# Changing a nanobody against IscA

The starting design is a 118-residue nanobody modelled against the Fe-S cluster assembly iron-binding protein IscA from Pseudonocardiaceae. All structures and binding outcomes here are computer predictions, not measurements.

Target sequence: MTARRAPEGRTVLDIDETAISAIKELTDAAGVAPRGGLRIARTPDQRFDLSIAARPGGDDEVVTSEDGARVFLEPRAAEVLSEKVLDVRTDDDGRFHFGVYPKL

Starting design: QWQLVESGGGLVQAGGSLRLSCTASGFTISTVVMGWYRQTAGNEREWVAFIKTDGSTRYADSVKGRFTISRDNAKNTVYLQMNSLKPEDTAVYYCATGEYLDTGKQSWGQGTPVTVSS

Folding the sequences together gives this model.
């Protein structure tokens, strides 16, 4: 197969600026910066488990933003989220809610 | 309860224009990523355009330069201005939020049909 998309690794989750800021805030508050990150795992019931982790799991894919925010993707999560961009909204209580939208 | 209602679809000749509207209730549209998707029979929904919370926009290559997404925060409404319409733009158009990972769900409107005749 010789047809190639651009070499920028377009199949990997991108991290939006809103999510970068939130991840840095959360990892700093948890005392795991700068090596820690947001861990995203796919559960058997087709949901996601999100946590702040000091290090990636053994098989996790690691995505690092240019500003040093880190996301650790369990392999099934990496596959499902490969064409997405991670962002965040903040609710009235100050809680972060991570979401995704299509990568283009 | 987050609700989205689309309107503005219809029948139009190729080269024509339509403006779709999506009015939200239960949340403030400026606090979430909002997007337009479209679906033809027998196919999965494809995204068309979205507007981020900071107001920046992204477009699918097939509509870039012809479609414009915008919002009016006072009316809690997102728009899709569709110009230079082509028969391949024929689809049901849906407004949606981003997918939130804590729920695994998106909020979607009911859809508004657009038919572009040659």
């Amino acid at each position: 197969m010789t047809a190639r998309r651009a070499p920028e690794g377009r199949t990997v989750l991108d991290i939006d600026e809103t999510a970068i800021s939130a991840i840095k805030e959360l990892t700093d508050a948890a005392g795991v910066a700068p090596r820690g990150g947001l861990r995203i795992a796919r559960t058997p019931d087709q949901r996601f488990d999100l946590s702040i982790a000091a290090r990636p799991g053994g098989d996790d894919e690691v995505v690092t933003s240019e500003d040093g925010a880190r996301v650790f993707l369990e392999p099934r999560a990496a596959e499902v989220l490969s064409e997405k961009v991670l962002d965040v909204r903040t609710d009235d209580d100050g809680r972060f809610h991570f979401g995704v939208y299509p990568k283009l | 309860q987050w609700q989205l209602v689309e309107s503005g679809g219809g029948l139009v000749q190729a080269g024509g224009s339509l403006r779709l509207s999506c009015t939200a209730s239960g949340f403030t549209i400026s606090t979430v990523v909002m997007g337009w998707y479209r679906q033809t029979a027998g196919n999965e929904r494809e995204w068309v355009a979205f507007i981020k919370t900071d107001g920046s926009t992204r477009y699918a290559d097939s509509v870039k330069g012809r479609f414009t997404i915008s919002r009016d925060n006072a009316k809690n409404t997102v728009y899709l201005q569709m110009n230079s319409l082509k028969p391949e733009d024929t689809a049901v158009y849906y407004c949606a939020t981003g997918e939130y990972l804590d729920t695994g769900k998106q909020s979607w409107g009911q859809g508004t049909p657009v038919t572009v005749s040659s």

Numbering is sequential along each chain, without an antibody scheme. The binder's CDR3 loop lies along a target strand, with E99 and L101 making backbone hydrogen bonds to target V100 and F98, respectively. Binder V33, Y37, W47 and F50 together cover target Y101, P102 and L104, while binder K52 forms a salt bridge with target D16.

Each round changes the binder and compares it with the baseline, the best design so far.

## Round 1: T31->S

T31 in CDR1 only grazes target R89. For binding, is T31->S an upgrade or a downgrade?

Neither; the prediction is a sideways move, and the baseline stays. Serine grazes the same residue, so the missing methyl group probably matters little.

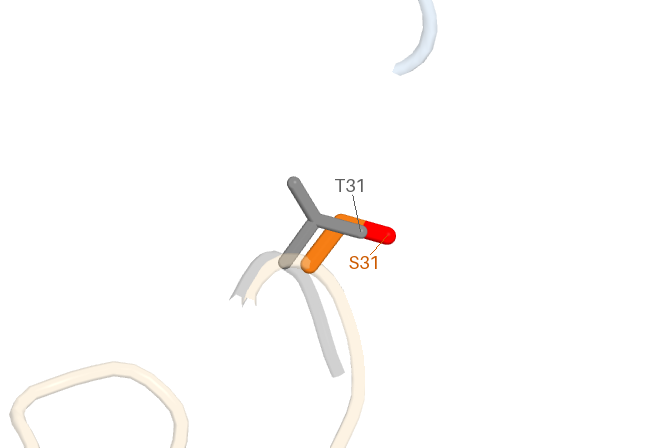
T31->S, with the old side chain gray and the new one orange; target residues, blue in close-ups, are too distant to appear here. Each close-up shows one of several predicted models, with close polar atoms joined by dashes; the description keeps to bonds found in a majority of the models.

## Round 2: V32->F and G98->K

V32 and G98 lie just within reach of target R89 and V100, respectively. Are V32->F and G98->K likely to hurt the interaction?

Yes, they likely hurt it badly. No reliable pose emerges, and both are dropped. Either larger side chain might fit poorly, but their effects cannot be separated.

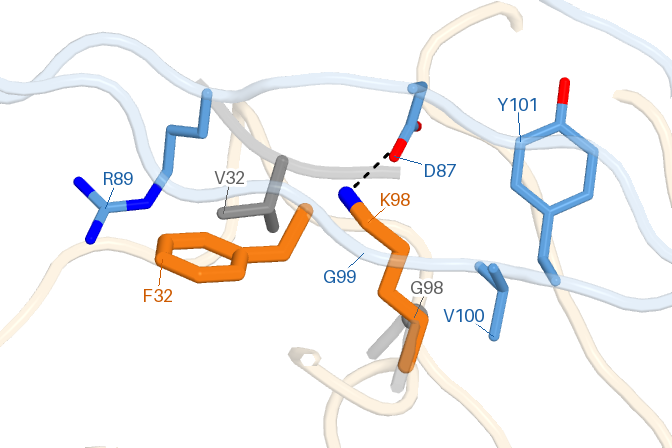
G98->K and V32->F with target D87, R89, V100 and Y101.

## Round 3: G98->R, Y100->N and T103->I

G98 skims target V100, Y100 rests on target R89, H97 and G99, and T103 has no steady partner. Are G98->R, Y100->N and T103->I harmful or helpful to the complex?

Very harmful, by prediction, so the baseline stands. The binder cannot be placed with confidence. Losing the broad tyrosine ring may contribute, as may a positive charge at 98.

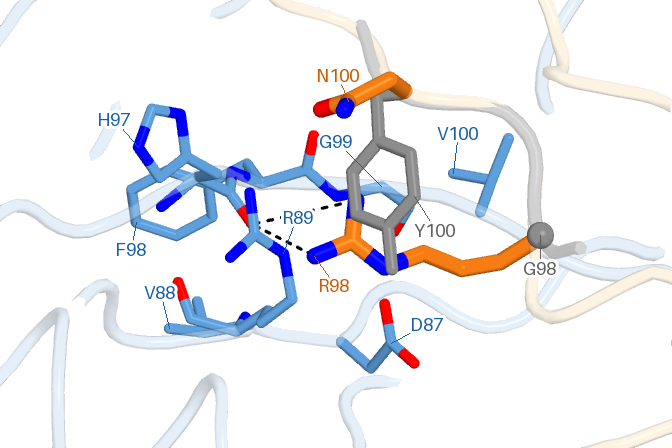
G98->R and Y100->N with target R89, H97, G99 and V100.

## Round 4: K52->N, E99->K and T103->E

K52 touches target D16 and Y101, E99 lies against target V100, and T103 is unengaged. Do K52->N, E99->K and T103->E make an upgrade or a downgrade?

A large predicted downgrade, and none is kept. There is no trustworthy pose to inspect, though removing the lysine that pairs with target D16 is a plausible cost.

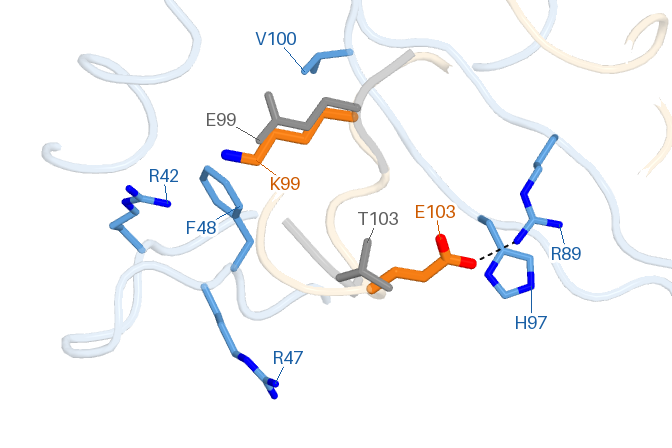
E99->K and T103->E with target R47, F48, R89 and V100.

## Round 5: E99->Y

E99 packs against target V100 and bonds to its backbone. Could you tell me whether E99->Y is likely to hurt the interaction?

No, it should actually help, and this variant becomes the baseline. Tyrosine keeps both contacts and also reaches target F48. An aromatic ring probably suits this nonpolar patch better than a carboxylate, which is costly to shield from water.

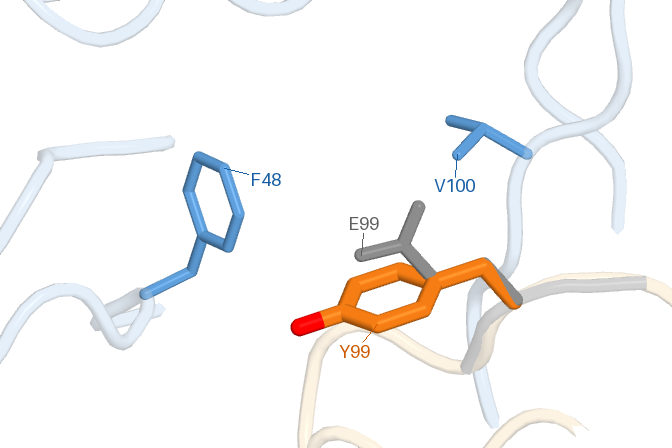
E99->Y with target F48 and V100.

## Round 6: V33->A, Y99->D and Q106->L

V33 touches target Y101, Y99 covers target F48 and V100, and Q106 makes no lasting contact. Are V33->A, Y99->D and Q106->L harmful or helpful?

They are predicted to be very harmful and are discarded. The pose is uncertain, but aspartate would return a charge to the nonpolar patch, and alanine offers less packing surface.

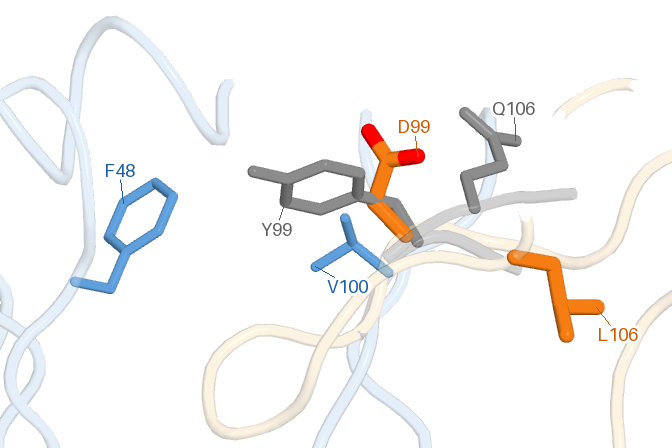
Y99->D and Q106->L with target F48 and V100.

## Round 7: Y100->G and L101->Y

Y100 spreads over target R89, H97, F98 and G99, while L101 nestles among target F48, L50 and V100. Is Y100->G with L101->Y an upgrade or a downgrade?

A steep downgrade in predicted binding, with no dependable pose, so the baseline holds. Glycine removes a ring and may loosen the loop, while tyrosine may be too bulky for the leucine's pocket.

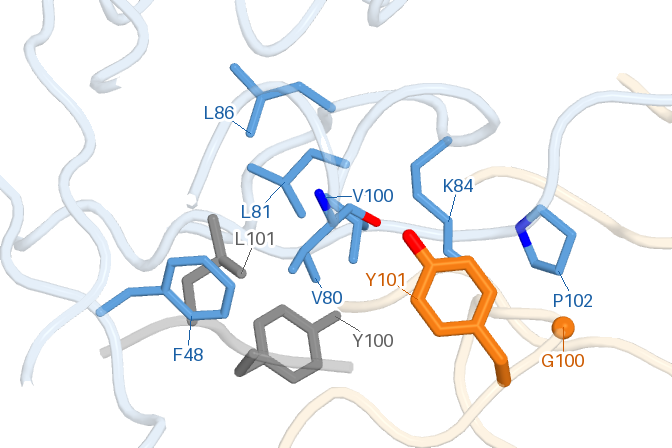
L101->Y and Y100->G laid onto the earlier design's pose, with target F48, L81, L86 and V100.

## Round 8: Y99->D, L101->Y and D102->S

Y99 and L101 both touch target F48 and V100, and D102 hydrogen-bonds to target H97. Are Y99->D, L101->Y and D102->S likely to hurt?

Yes, they likely hurt a great deal, and all are set aside. No convincing complex forms in the model, perhaps because neighboring CDR3 contacts are disturbed at once.

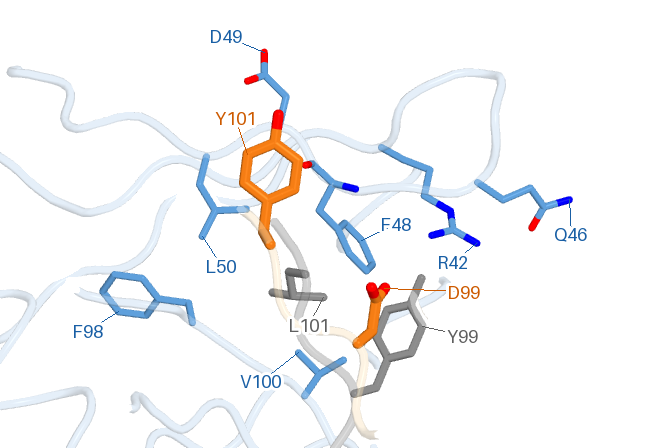
L101->Y and Y99->D with target F48, L50, F98 and V100.

## Round 9: G104->D

G104 has no regular contact with the target. Is G104->D harmful or helpful to the complex?

Harmful, according to the prediction, so the baseline keeps glycine. The aspartate lies against target R47, and binder L101 gains target L81. These added contacts do not explain the decline.

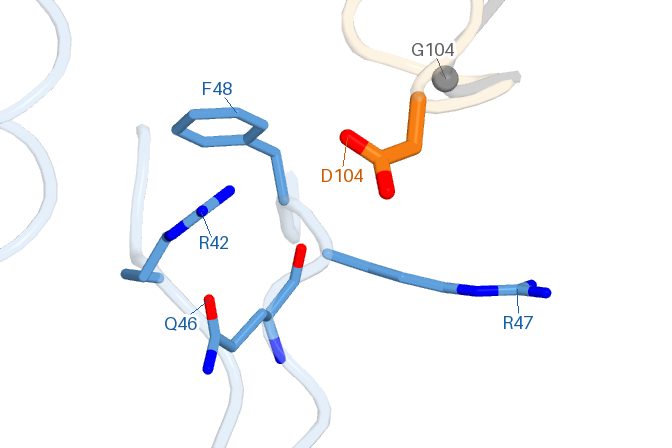
G104->D with target R42, Q46, R47 and F48.

## Round 10: V33->L, F50->L and L101->Y

V33 meets target Y101, F50 covers target Y101 and P102, and binder L101 occupies its nonpolar pocket. Are V33->L, F50->L and L101->Y an upgrade or a downgrade?

A large predicted downgrade, with no settled pose, and nothing carries forward. Each variant with tyrosine at binder position 101 fares badly, suggesting a poor fit, although that change never comes alone.

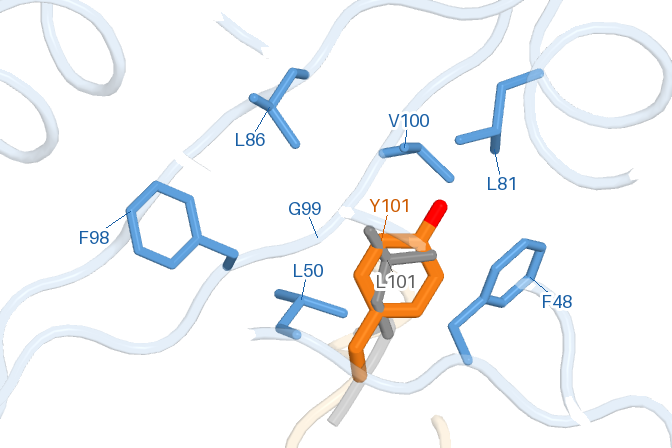
L101->Y with target F48, L50, L81, L86 and V100.

## Round 11: V32->I, Y99->F and L101->M

V32 brushes target R89, while Y99 and L101 share target F48 and V100. Would you expect V32->I, Y99->F and L101->M to hurt the interaction?

Yes, they likely hurt it, and the baseline is unchanged. Isoleucine and phenylalanine preserve the old contacts. Methionine reaches target I40, L81, L86 and F98 but leaves target V100. Its flexibility may carry a cost, but the contacts identify no clear cause.

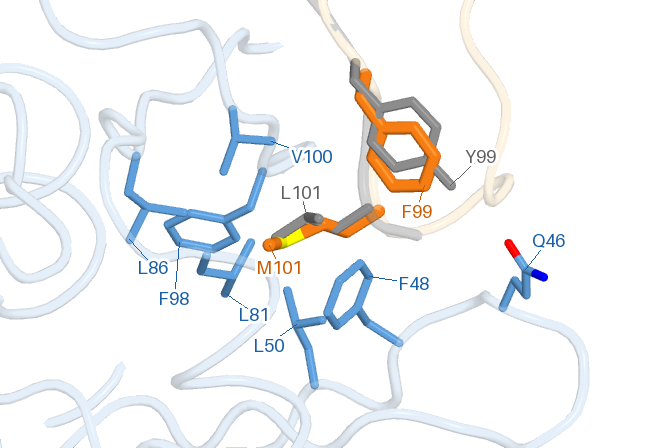
L101->M and Y99->F with target F48, L50, L81, L86 and V100.

## Round 12: T31->S, V32->E and R58->I

T31 and V32 graze target R89, and R58 scarcely reaches target L104. Are T31->S, V32->E and R58->I harmful or helpful?

Harmful in the model, so they are dropped. I58 gains target Y101 and binder L101 gains target G99, but W2 loses target R89 and Y100 loses target G99. Since T31->S alone is neutral, the other changes are likelier causes.

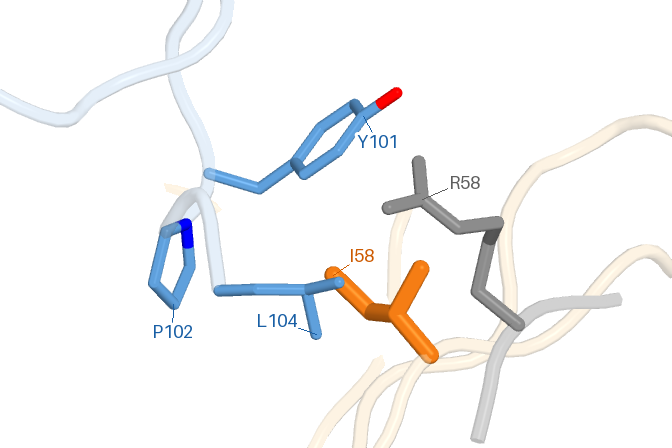
R58->I with target Y101, P102 and L104.

## Round 13: V32->Q and G98->I

V32 and G98 make only glancing contact with target R89 and V100. Is V32->Q with G98->I an upgrade or a downgrade?

A large predicted upgrade, and the pair enters the baseline. Q32 packs against target R89, and I98 against target G99 and Y101. Isoleucine plausibly fills space left by glycine without the charge of lysine or arginine, though neither change can be credited alone.

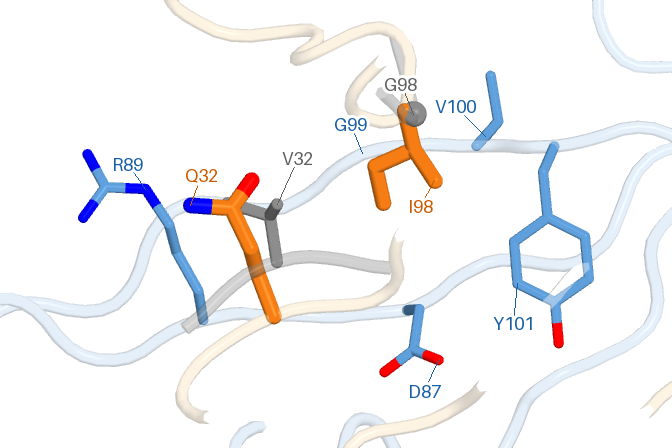
G98->I and V32->Q with target R89, G99 and Y101.

## Round 14: D54->S, T103->E and G104->D

D54 and G104 lack steady partners, while T103 now has a backbone hydrogen bond to target R47. Are D54->S, T103->E and G104->D likely to hurt?

No, they should help, and all join the baseline. E103 forms a salt bridge with target R89 and touches target H97, D104 forms one with target R47, and S54 stays unengaged. Charge pairing may outweigh binder K105 now sitting near the similarly charged target R89. G104->D is unfavorable alone in round 9, where it makes no salt bridge, so any benefit seems to depend on context.

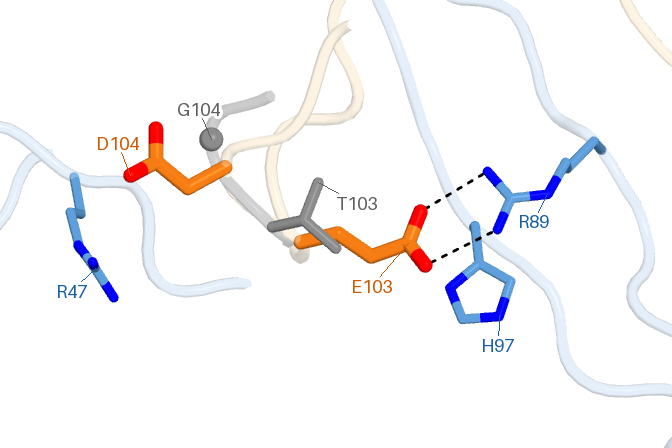
T103->E and G104->D with target R47, R89 and H97.

## Round 15: F50->L and D104->W

F50 covers target Y101 and P102, and D104 pairs with target R47. Are F50->L and D104->W harmful or helpful?

Very harmful, the model predicts, and neither stays. L50 loses target P102, and Q32 loses target R89. W104 still touches target R47 and bonds to the backbone of target F48, but this apparently cannot offset the lost salt bridge and packing.

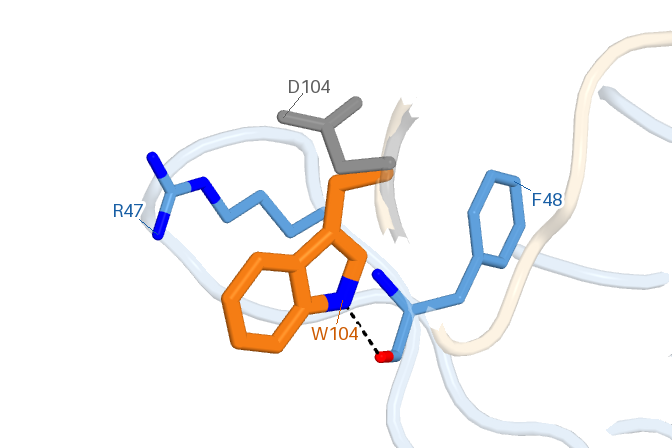
D104->W with target R47 and F48.

## Round 16: I98->T and E103->T

I98 rests on target G99 and Y101, and E103 engages target R89 and H97. Is I98->T with E103->T an upgrade or a downgrade?

A large downgrade in computed binding, so the baseline remains. T98 hydrogen-bonds to target D87 and the target V100 backbone but leaves target Y101. T103 has no stable partner, and Y99 slips off target F48. The new hydrogen bonds seem a poor trade for packing and a salt bridge.

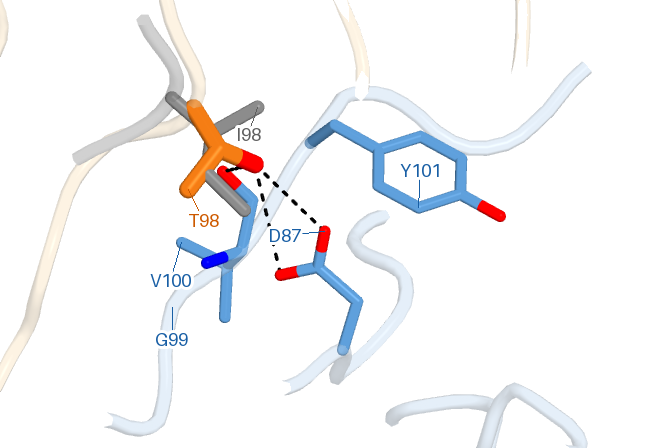
I98->T with target D87, G99, V100 and Y101.

## The resulting design

The best design comes from round 14 and is predicted to bind far better than the start, with a confidently modelled interface. It carries V32->Q, D54->S, G98->I, E99->Y, T103->E and G104->D.

Final design: QWQLVESGGGLVQAGGSLRLSCTASGFTISTQVMGWYRQTAGNEREWVAFIKTSGSTRYADSVKGRFTISRDNAKNTVYLQMNSLKPEDTAVYYCATIYYLDEDKQSWGQGTPVTVSS

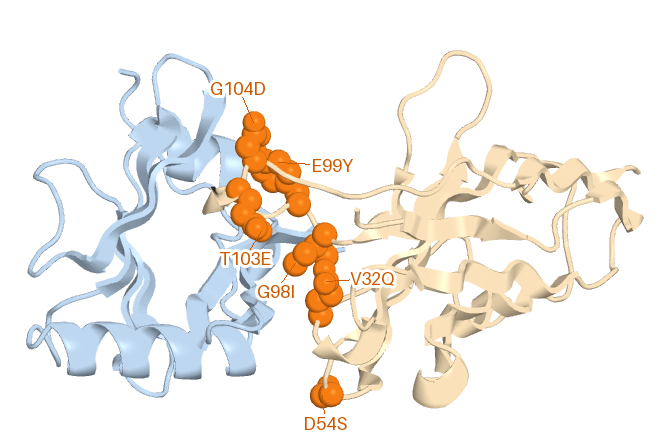
The whole final complex, with the target pale blue, the binder pale orange and side chains that differ from the start as orange spheres.

## What does this target want from a binder?

The predictions favor a CDR3 that pairs its backbone with target F98 and V100 and packs closely on either side. That means nonpolar isoleucine at 98, aromatic tyrosines at 99 and 100, and leucine at 101 in the pocket around target F48 and L50. Only the gain from Y99 is isolated by a single change.

Beside this core, they favor acidic binder residues at 102, 103 and 104, together facing target H97, R89 and R47, with glutamine at 32 also against target R89. Binder V33, W47 and F50 supply nonpolar cover around target Y101, P102 and L104, and binder K52 supplies a positive charge for target D16.

The predictions disfavor combinations that put a positive or small polar residue at binder position 98, a charge at 99 or tyrosine at 101, or that remove the rings at 50 or 100. Extra contacts alone do not guarantee better predicted binding.